User: What is the target, and where does the binder meet it?

Target sequence: MIQRLTPDVGYLPPAMFDALGISQLVIAGGLVHWSGIVAAQADTDGISVPAADVSGQLTFILDKLDAMLAAVGSDRTQIVSMTVYSTAIDDLSAALACVYAPWVGEHRPALTSIGVARLSLPQTLLEVQGCAVVPERR

Starting nanobody: EVQLVESGGGVVQPGRSLRLSCAASGFEVYFRNIHWVRQAPGKGLEWIGNIFFFGITEYNPSLKSLVTISRDDSTNTLYLQMNSLRAEDTAIYYCARHRKDTGELAYWGKGTLVTVSS

Modelled complex:
Amino acid sequence: MIQRLTPDVGYLPPAMFDALGISQLVIAGGLVHWSGIVAAQADTDGISVPAADVSGQLTFILDKLDAMLAAVGSDRTQIVSMTVYSTAIDDLSAALACVYAPWVGEHRPALTSIGVARLSLPQTLLEVQGCAVVPERR
Amino acid sequence: EVQLVESGGGVVQPGRSLRLSCAASGFEVYFRNIHWVRQAPGKGLEWIGNIFFFGITEYNPSLKSLVTISRDDSTNTLYLQMNSLRAEDTAIYYCARHRKDTGELAYWGKGTLVTVSS
Repeated sequence: MIQRLTPDVGYLPPAMFDALGISQLVIAGGLVHWSGIVAAQADTDGISVPAADVSGQLTFILDKLDAMLAAVGSDRTQIVSMTVYSTAIDDLSAALACVYAPWVGEHRPALTSIGVARLSLPQTLLEVQGCAVVPERR
Repeated sequence: EVQLVESGGGVVQPGRSLRLSCAASGFEVYFRNIHWVRQAPGKGLEWIGNIFFFGITEYNPSLKSLVTISRDDSTNTLYLQMNSLRAEDTAIYYCARHRKDTGELAYWGKGTLVTVSS
């Protein structure tokens, strides 16, 4: 069974995902996969990028990831793998040390960091994709 | 500074099509929810539709089959394609953008006049 959902966690609007033919979260085989998360949020005026630097954008992304995982009964301790794409790879190492390391604590996801020429959303500096275990409900 | 400039208006015969442009400066159109609105002589403002992030559009149901809103991010320009024009489509056409903190349409162009006349 494949479950598809886009919970409203103060990120991008769920209707936008439907219009693009994608889901924020897909659950299959006991895993939740998430569509790449960027530091962006919507309001009535449009989209804004809430932080100008890599560390601030990573903080935003991890906050939204926590909320998305919680919406499906998972959490950061259940993350299996993460891939971090960045247009600012040299700045990413500091953000991983200062933001990611305290956030992940004792947990050890499989992690890849990759420098890329561009992301699909202008002004974003990184995008995080991955998957986590979804514990059996009740 | 935020600016919106409409163009492409003029006199057009009924049944014809017309494409209006909205050139934006001071912001990137990709990131903003931008609306087309019109005002016929002696009437109030009528919302036509909007275009949003990833090119998602919404339309006034009464106009949906007659209009298409599109965007060219490389020229920072929006378009309103209007088909099968009728006399009641005679109006000043505006593009407009919300003010971020209030959600009110607060940035307007000067408008472009479309007259549908035999």

Advisor: It is a RidA family protein from Mycobacteriaceae. The site combines a nonpolar helical patch (A15, M16, A19), a strand-and-loop segment from Q41 to S48 carrying acidic D43 and D45, and loop residues P13, L121 and P122. Numbering runs sequentially along each chain, without an antibody scheme. All structures and outcomes here are predictions, untested by experiment.

User: If we change binder F to I at position 31, R to E at 32 and R to Y at 97, do we lose affinity?

Advisor: The starting design, our parent, has no reliable pose, so these CDR1 and CDR3 residues have no known partners. Yes, predicted affinity falls. The variant is also unplaced, leaving the cause open.

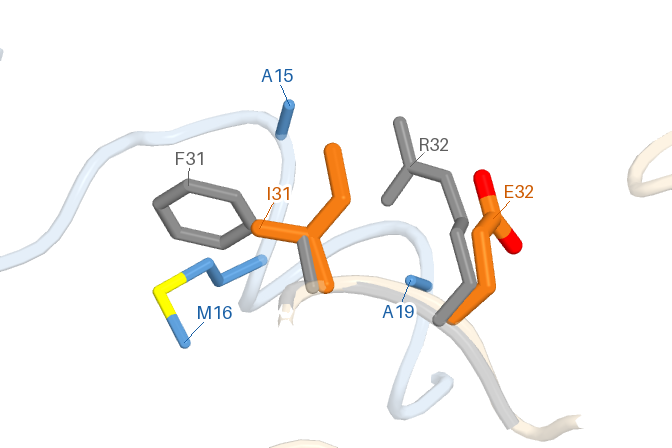
Positions 31 (F to I) and 32 (R to E), old binder overlaid on the new pose, with old side chains gray, new ones orange and target A15, M16 and A19 blue. Here and below, any dashes link polar atoms that lie close in one sampled model; the text goes by what most predictions agree on, which may be fewer bonds.

User: Does R to N at position 32 make a weaker or stronger partner?

Advisor: This CDR1 arginine's contacts are unknown. Weaker, the prediction suggests. No clear pose emerges, but losing length or charge may matter.

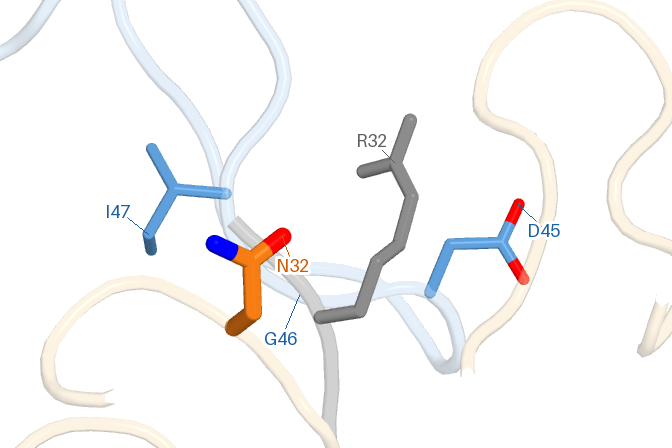
R to N at position 32, near target D45, G46 and I47.

User: Which way does R to E at position 32, alone, shift affinity?

Advisor: From the same unplaced arginine, predicted affinity goes down. The pose stays uncertain, though an acid plausibly suits this acidic site poorly.

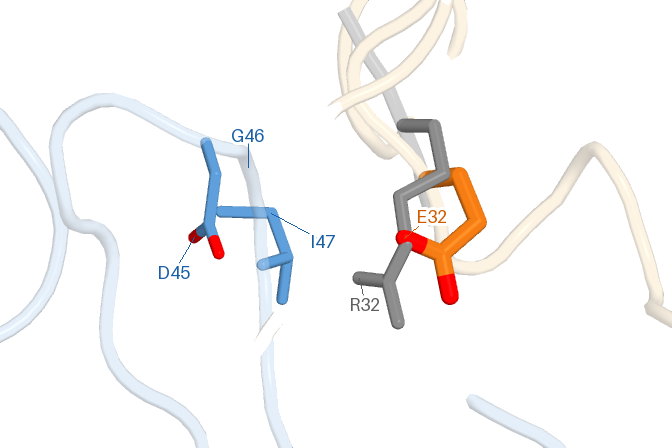
R to E at position 32, near target D45, G46 and I47.

User: What is expected of R to T at position 32?

Advisor: The arginine's partners remain undefined, and binding is likely impaired. This variant also lacks a dependable pose. Since neutral replacements lose too, repulsion alone seems insufficient, and arginine probably contributes something itself.

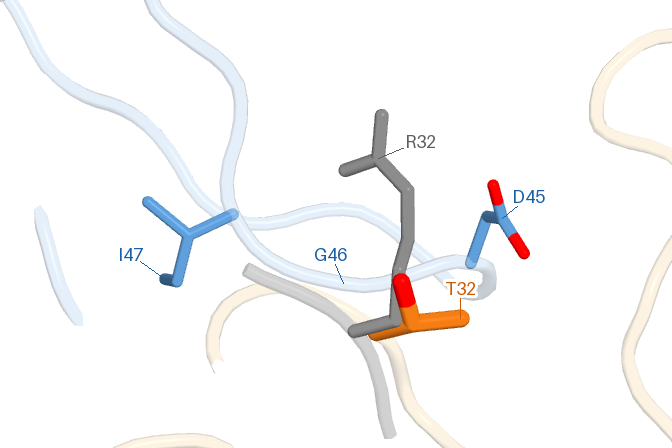
R to T at position 32, near target D45, G46 and I47.

User: Do we lose affinity with E to M at position 28, F to L at 53 and K to R at 100?

Advisor: These sit one in each CDR, without assignable contacts. Yes, computed affinity falls. With no settled pose, no single mutation can be blamed.

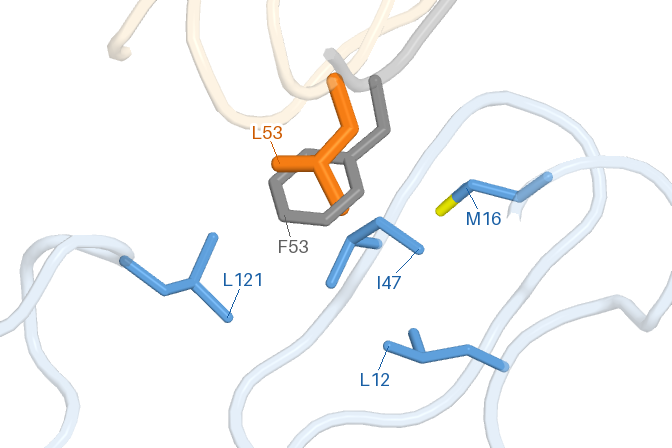
F to L at position 53, near target L12, M16, I47 and L121.

User: Is the binder weaker or stronger with E to D at position 28, F to Y at 31 and R to Y at 32?

Advisor: All lie in CDR1, with unknown partners. Weaker, by prediction, and still unplaced. Losing the arginine may contribute, as in earlier rounds.

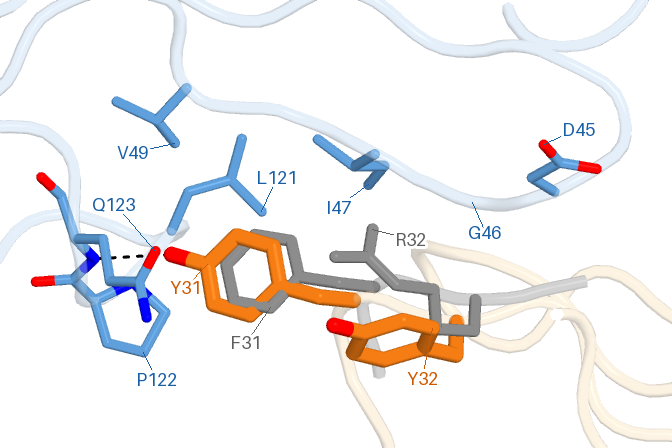
F to Y at position 31 and R to Y at 32, near target D45, I47 and P122.

User: Predict how G to N at position 103 shifts affinity.

Advisor: This CDR3 glycine has no established contacts. Predicted affinity is about unchanged, so the parent stays. The variant can be placed, but its asparagine only grazes target T44, probably adding little.

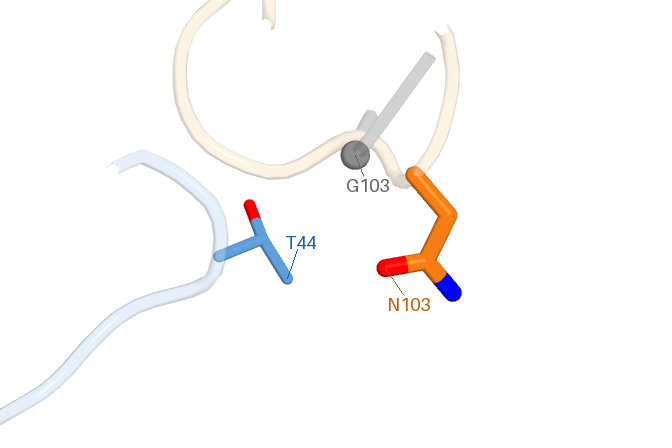
G to N at position 103, near target T44.

User: What is expected of F to L at position 31?

Advisor: This CDR1 phenylalanine has no established contacts. Predicted binding improves, making this the new parent. L31 rests against target I47, and their backbones share a hydrogen bond. Leucine may fit better than a bulky ring, letting the backbones meet. Isoleucine and tyrosine came with other mutations, so their own effects are unknown.

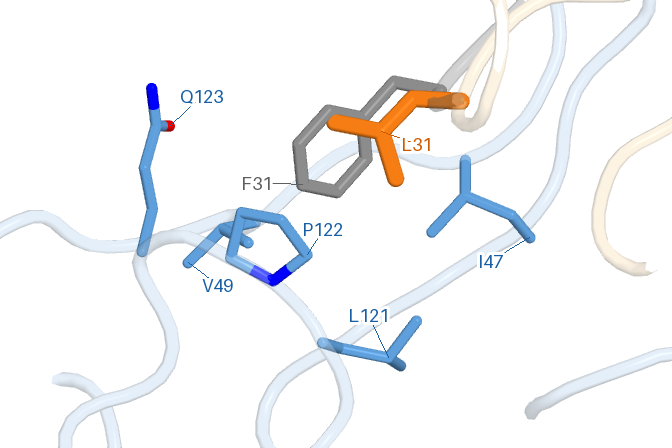
F to L at position 31, near target I47, V49 and P122.

User: Do we lose affinity with E to D at position 28, F to L at 53 and F to S at 54?

Advisor: Binder E28 has no steady partner, while in CDR2, F53 touches target M16 and I47, and F54 touches target M16 and L20. Yes, predicted affinity falls sharply. The pose becomes uncertain, perhaps because smaller side chains cover the nonpolar patch poorly.

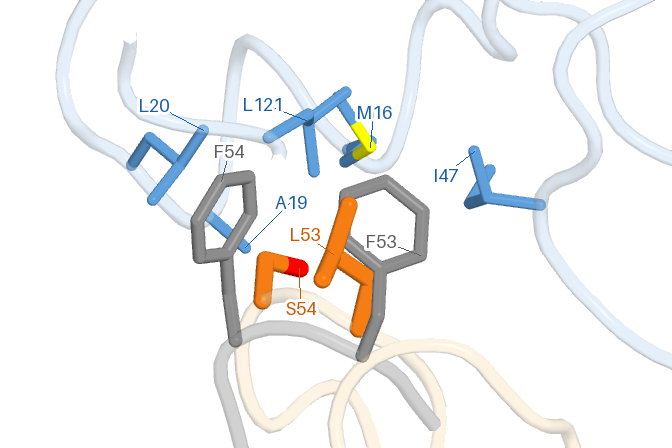
F to L at position 53 and F to S at 54, near target M16, L20 and I47.

User: Is the binder weaker or stronger with R to T at position 32, N to R at 33 and F to D at 52?

Advisor: Binder R32 and N33 lie against target D45 and hydrogen-bond to the target backbone, R32 at I47 and N33 at T44 and D45. Binder F52 touches target G46. Much weaker, the prediction suggests. No reliable pose remains, plausibly because those bonds are disrupted.

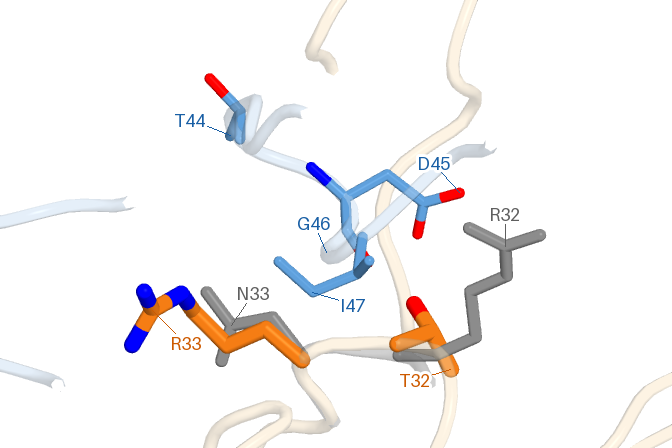
R to T at position 32 and N to R at 33, overlaid on the earlier pose near target T44 to I47.

User: Which way does affinity move with F to Y at position 52, D to N at 101 and G to E at 103?

Advisor: Binder F52 touches target G46, D101 has no steady partner, and G103 grazes target T44. Predicted affinity rises greatly, and all three mutations enter the parent.

N101 now lies against target D43 with a backbone hydrogen bond, Y52 has no lasting contact, and E103 only brushes target T44. Binder K100 gains a salt bridge to target D43, and F53 reaches target A42 and G46. Binder F54, I56 and R97 lose packing against target L20, M16 and D45, respectively. Removing the charge at 101 may let CDR3 approach the acidic site, though no variant isolates this.

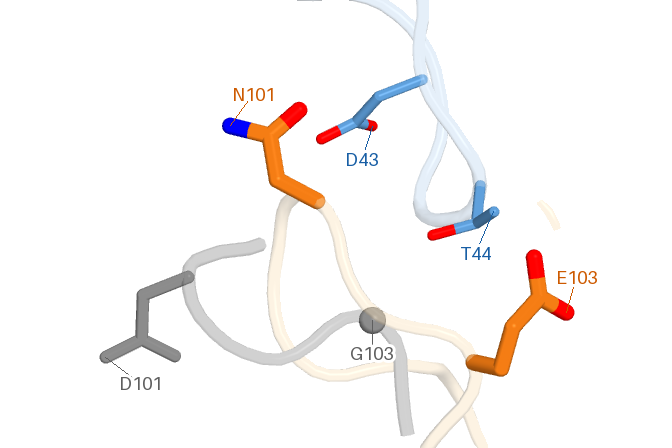
D to N at position 101 and G to E at 103, old binder overlaid on the new pose near target D43 and T44.

User: What is expected of N to D at position 33, H to R at 98 and T to E at 102?

Advisor: Binder N33 bonds to the target backbone from D43 to D45, H98 touches target T44 and D45, and T102 has a backbone hydrogen bond to target T44. Predicted binding is severely impaired.

D33 keeps only its contacts with target D45, R98 loses target T44, and E102 retains the backbone bond. Among other shifts, binder R32 replaces K100 in the salt bridge to target D43. Adding two acids beside an acidic segment is a plausible cause.

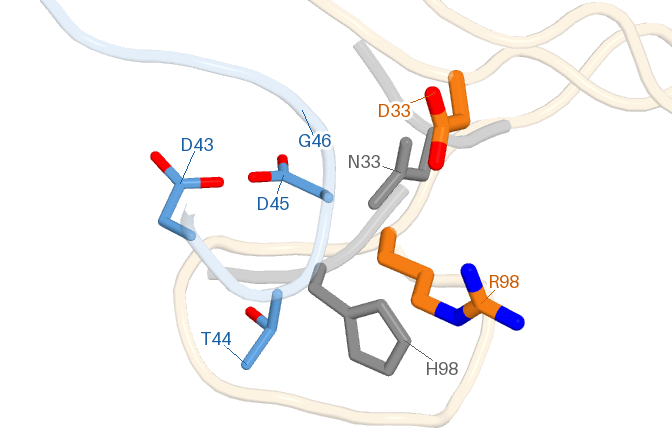
N to D at position 33 and H to R at 98, near target D43 to G46.

User: Do we lose affinity with F to T at position 53, I to M at 56 and R to H at 97?

Advisor: Binder F53 touches target M16, A42, G46 and I47, I56 touches target A19, and R97 forms a salt bridge with target D45. Yes, computed affinity drops steeply. The binder cannot be placed, possibly from losing both ring and charge.

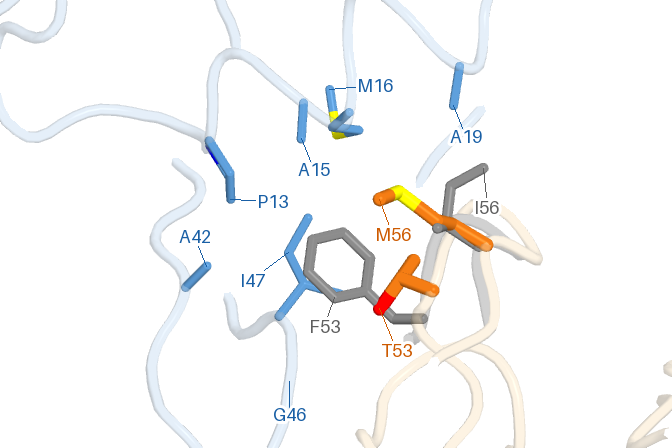
F to T at position 53 and I to M at 56, overlaid on the earlier pose near target M16, A19 and I47.

User: Does R to L at position 97, alone, make a weaker or stronger partner?

Advisor: The arginine pairs with target D45. Far weaker, by prediction, with no dependable pose. Leucine cannot form that salt bridge, suggesting it is an important anchor.

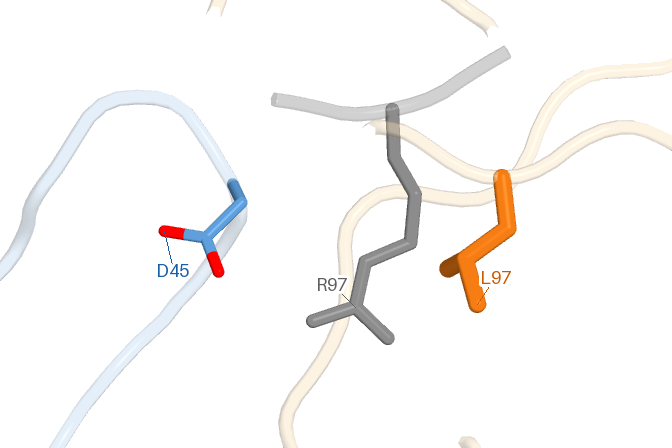
R to L at position 97, near target D45.

User: Predict the shift for F to M at position 53, R to Y at 97 and N to H at 101.

Advisor: Binder F53 spans the target's helix and strands, while R97 and N101 meet target D45 and D43, respectively. Expected affinity moves far downward. The pose is unresolved; losing the arginine could suffice, so the other mutations' effects are unclear.

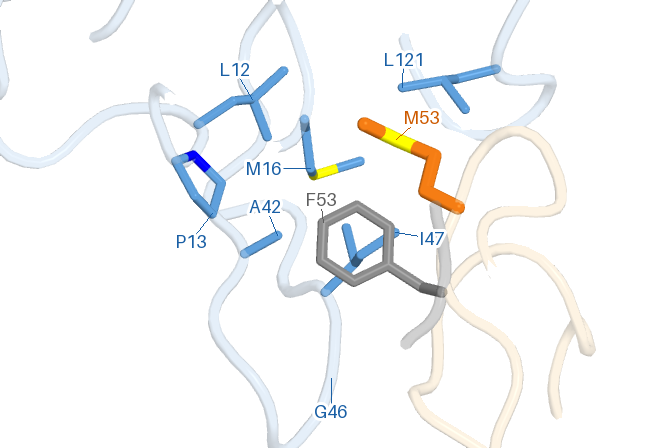
F to M at position 53, near target M16, A42, G46 and I47.

User: What is expected of E to S at position 103?

Advisor: The glutamate only brushes target T44. Predicted binding is comparable, and the parent stays. Serine makes no steady contact, consistent with a tolerant position at the rim.

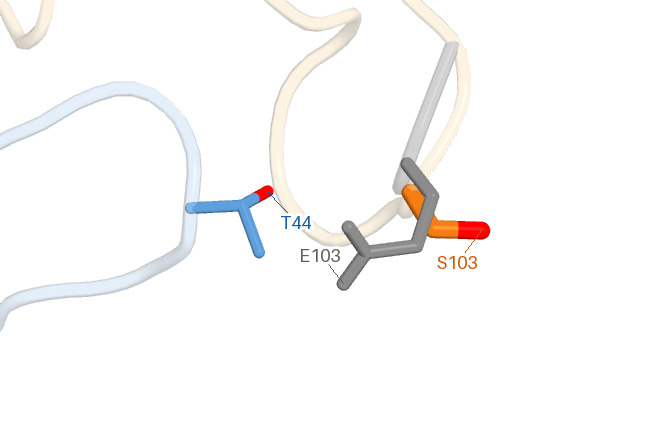
E to S at position 103, near target T44.

User: Which design ranks best overall?

Advisor: The one carrying L31, Y52, N101 and E103. It is predicted to bind far better than the start, with moderate confidence in its interface.

Its sequence: EVQLVESGGGVVQPGRSLRLSCAASGFEVYLRNIHWVRQAPGKGLEWIGNIYFFGITEYNPSLKSLVTISRDDSTNTLYLQMNSLRAEDTAIYYCARHRKNTEELAYWGKGTLVTVSS

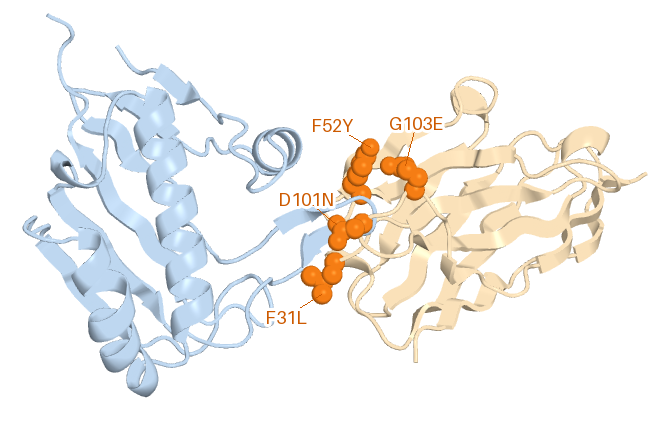
The whole complex, target pale blue and binder pale orange, with side chains differing from the start as orange spheres.

User: What does this target want from a binder?

Advisor: The predictions favor positive charges and hydrogen bonds around the acidic segment. Binder R32 and R97 pair with target D45, and K100 with target D43, while polar N33, H98, N101 and T102 line target D43 to D45. They also favor nonpolar packing: binder L31 against target I47, F53 between helix and strands, and F54 and I56 on the helix.

Single mutations support leucine at 31 and arginine at 32 and 97; the rest is inferred from contacts and combined changes. Position 103 appears tolerant. The predictions argue against replacing those arginines, shrinking the rings at 53 and 54, or placing acids at 33, 101 or 102.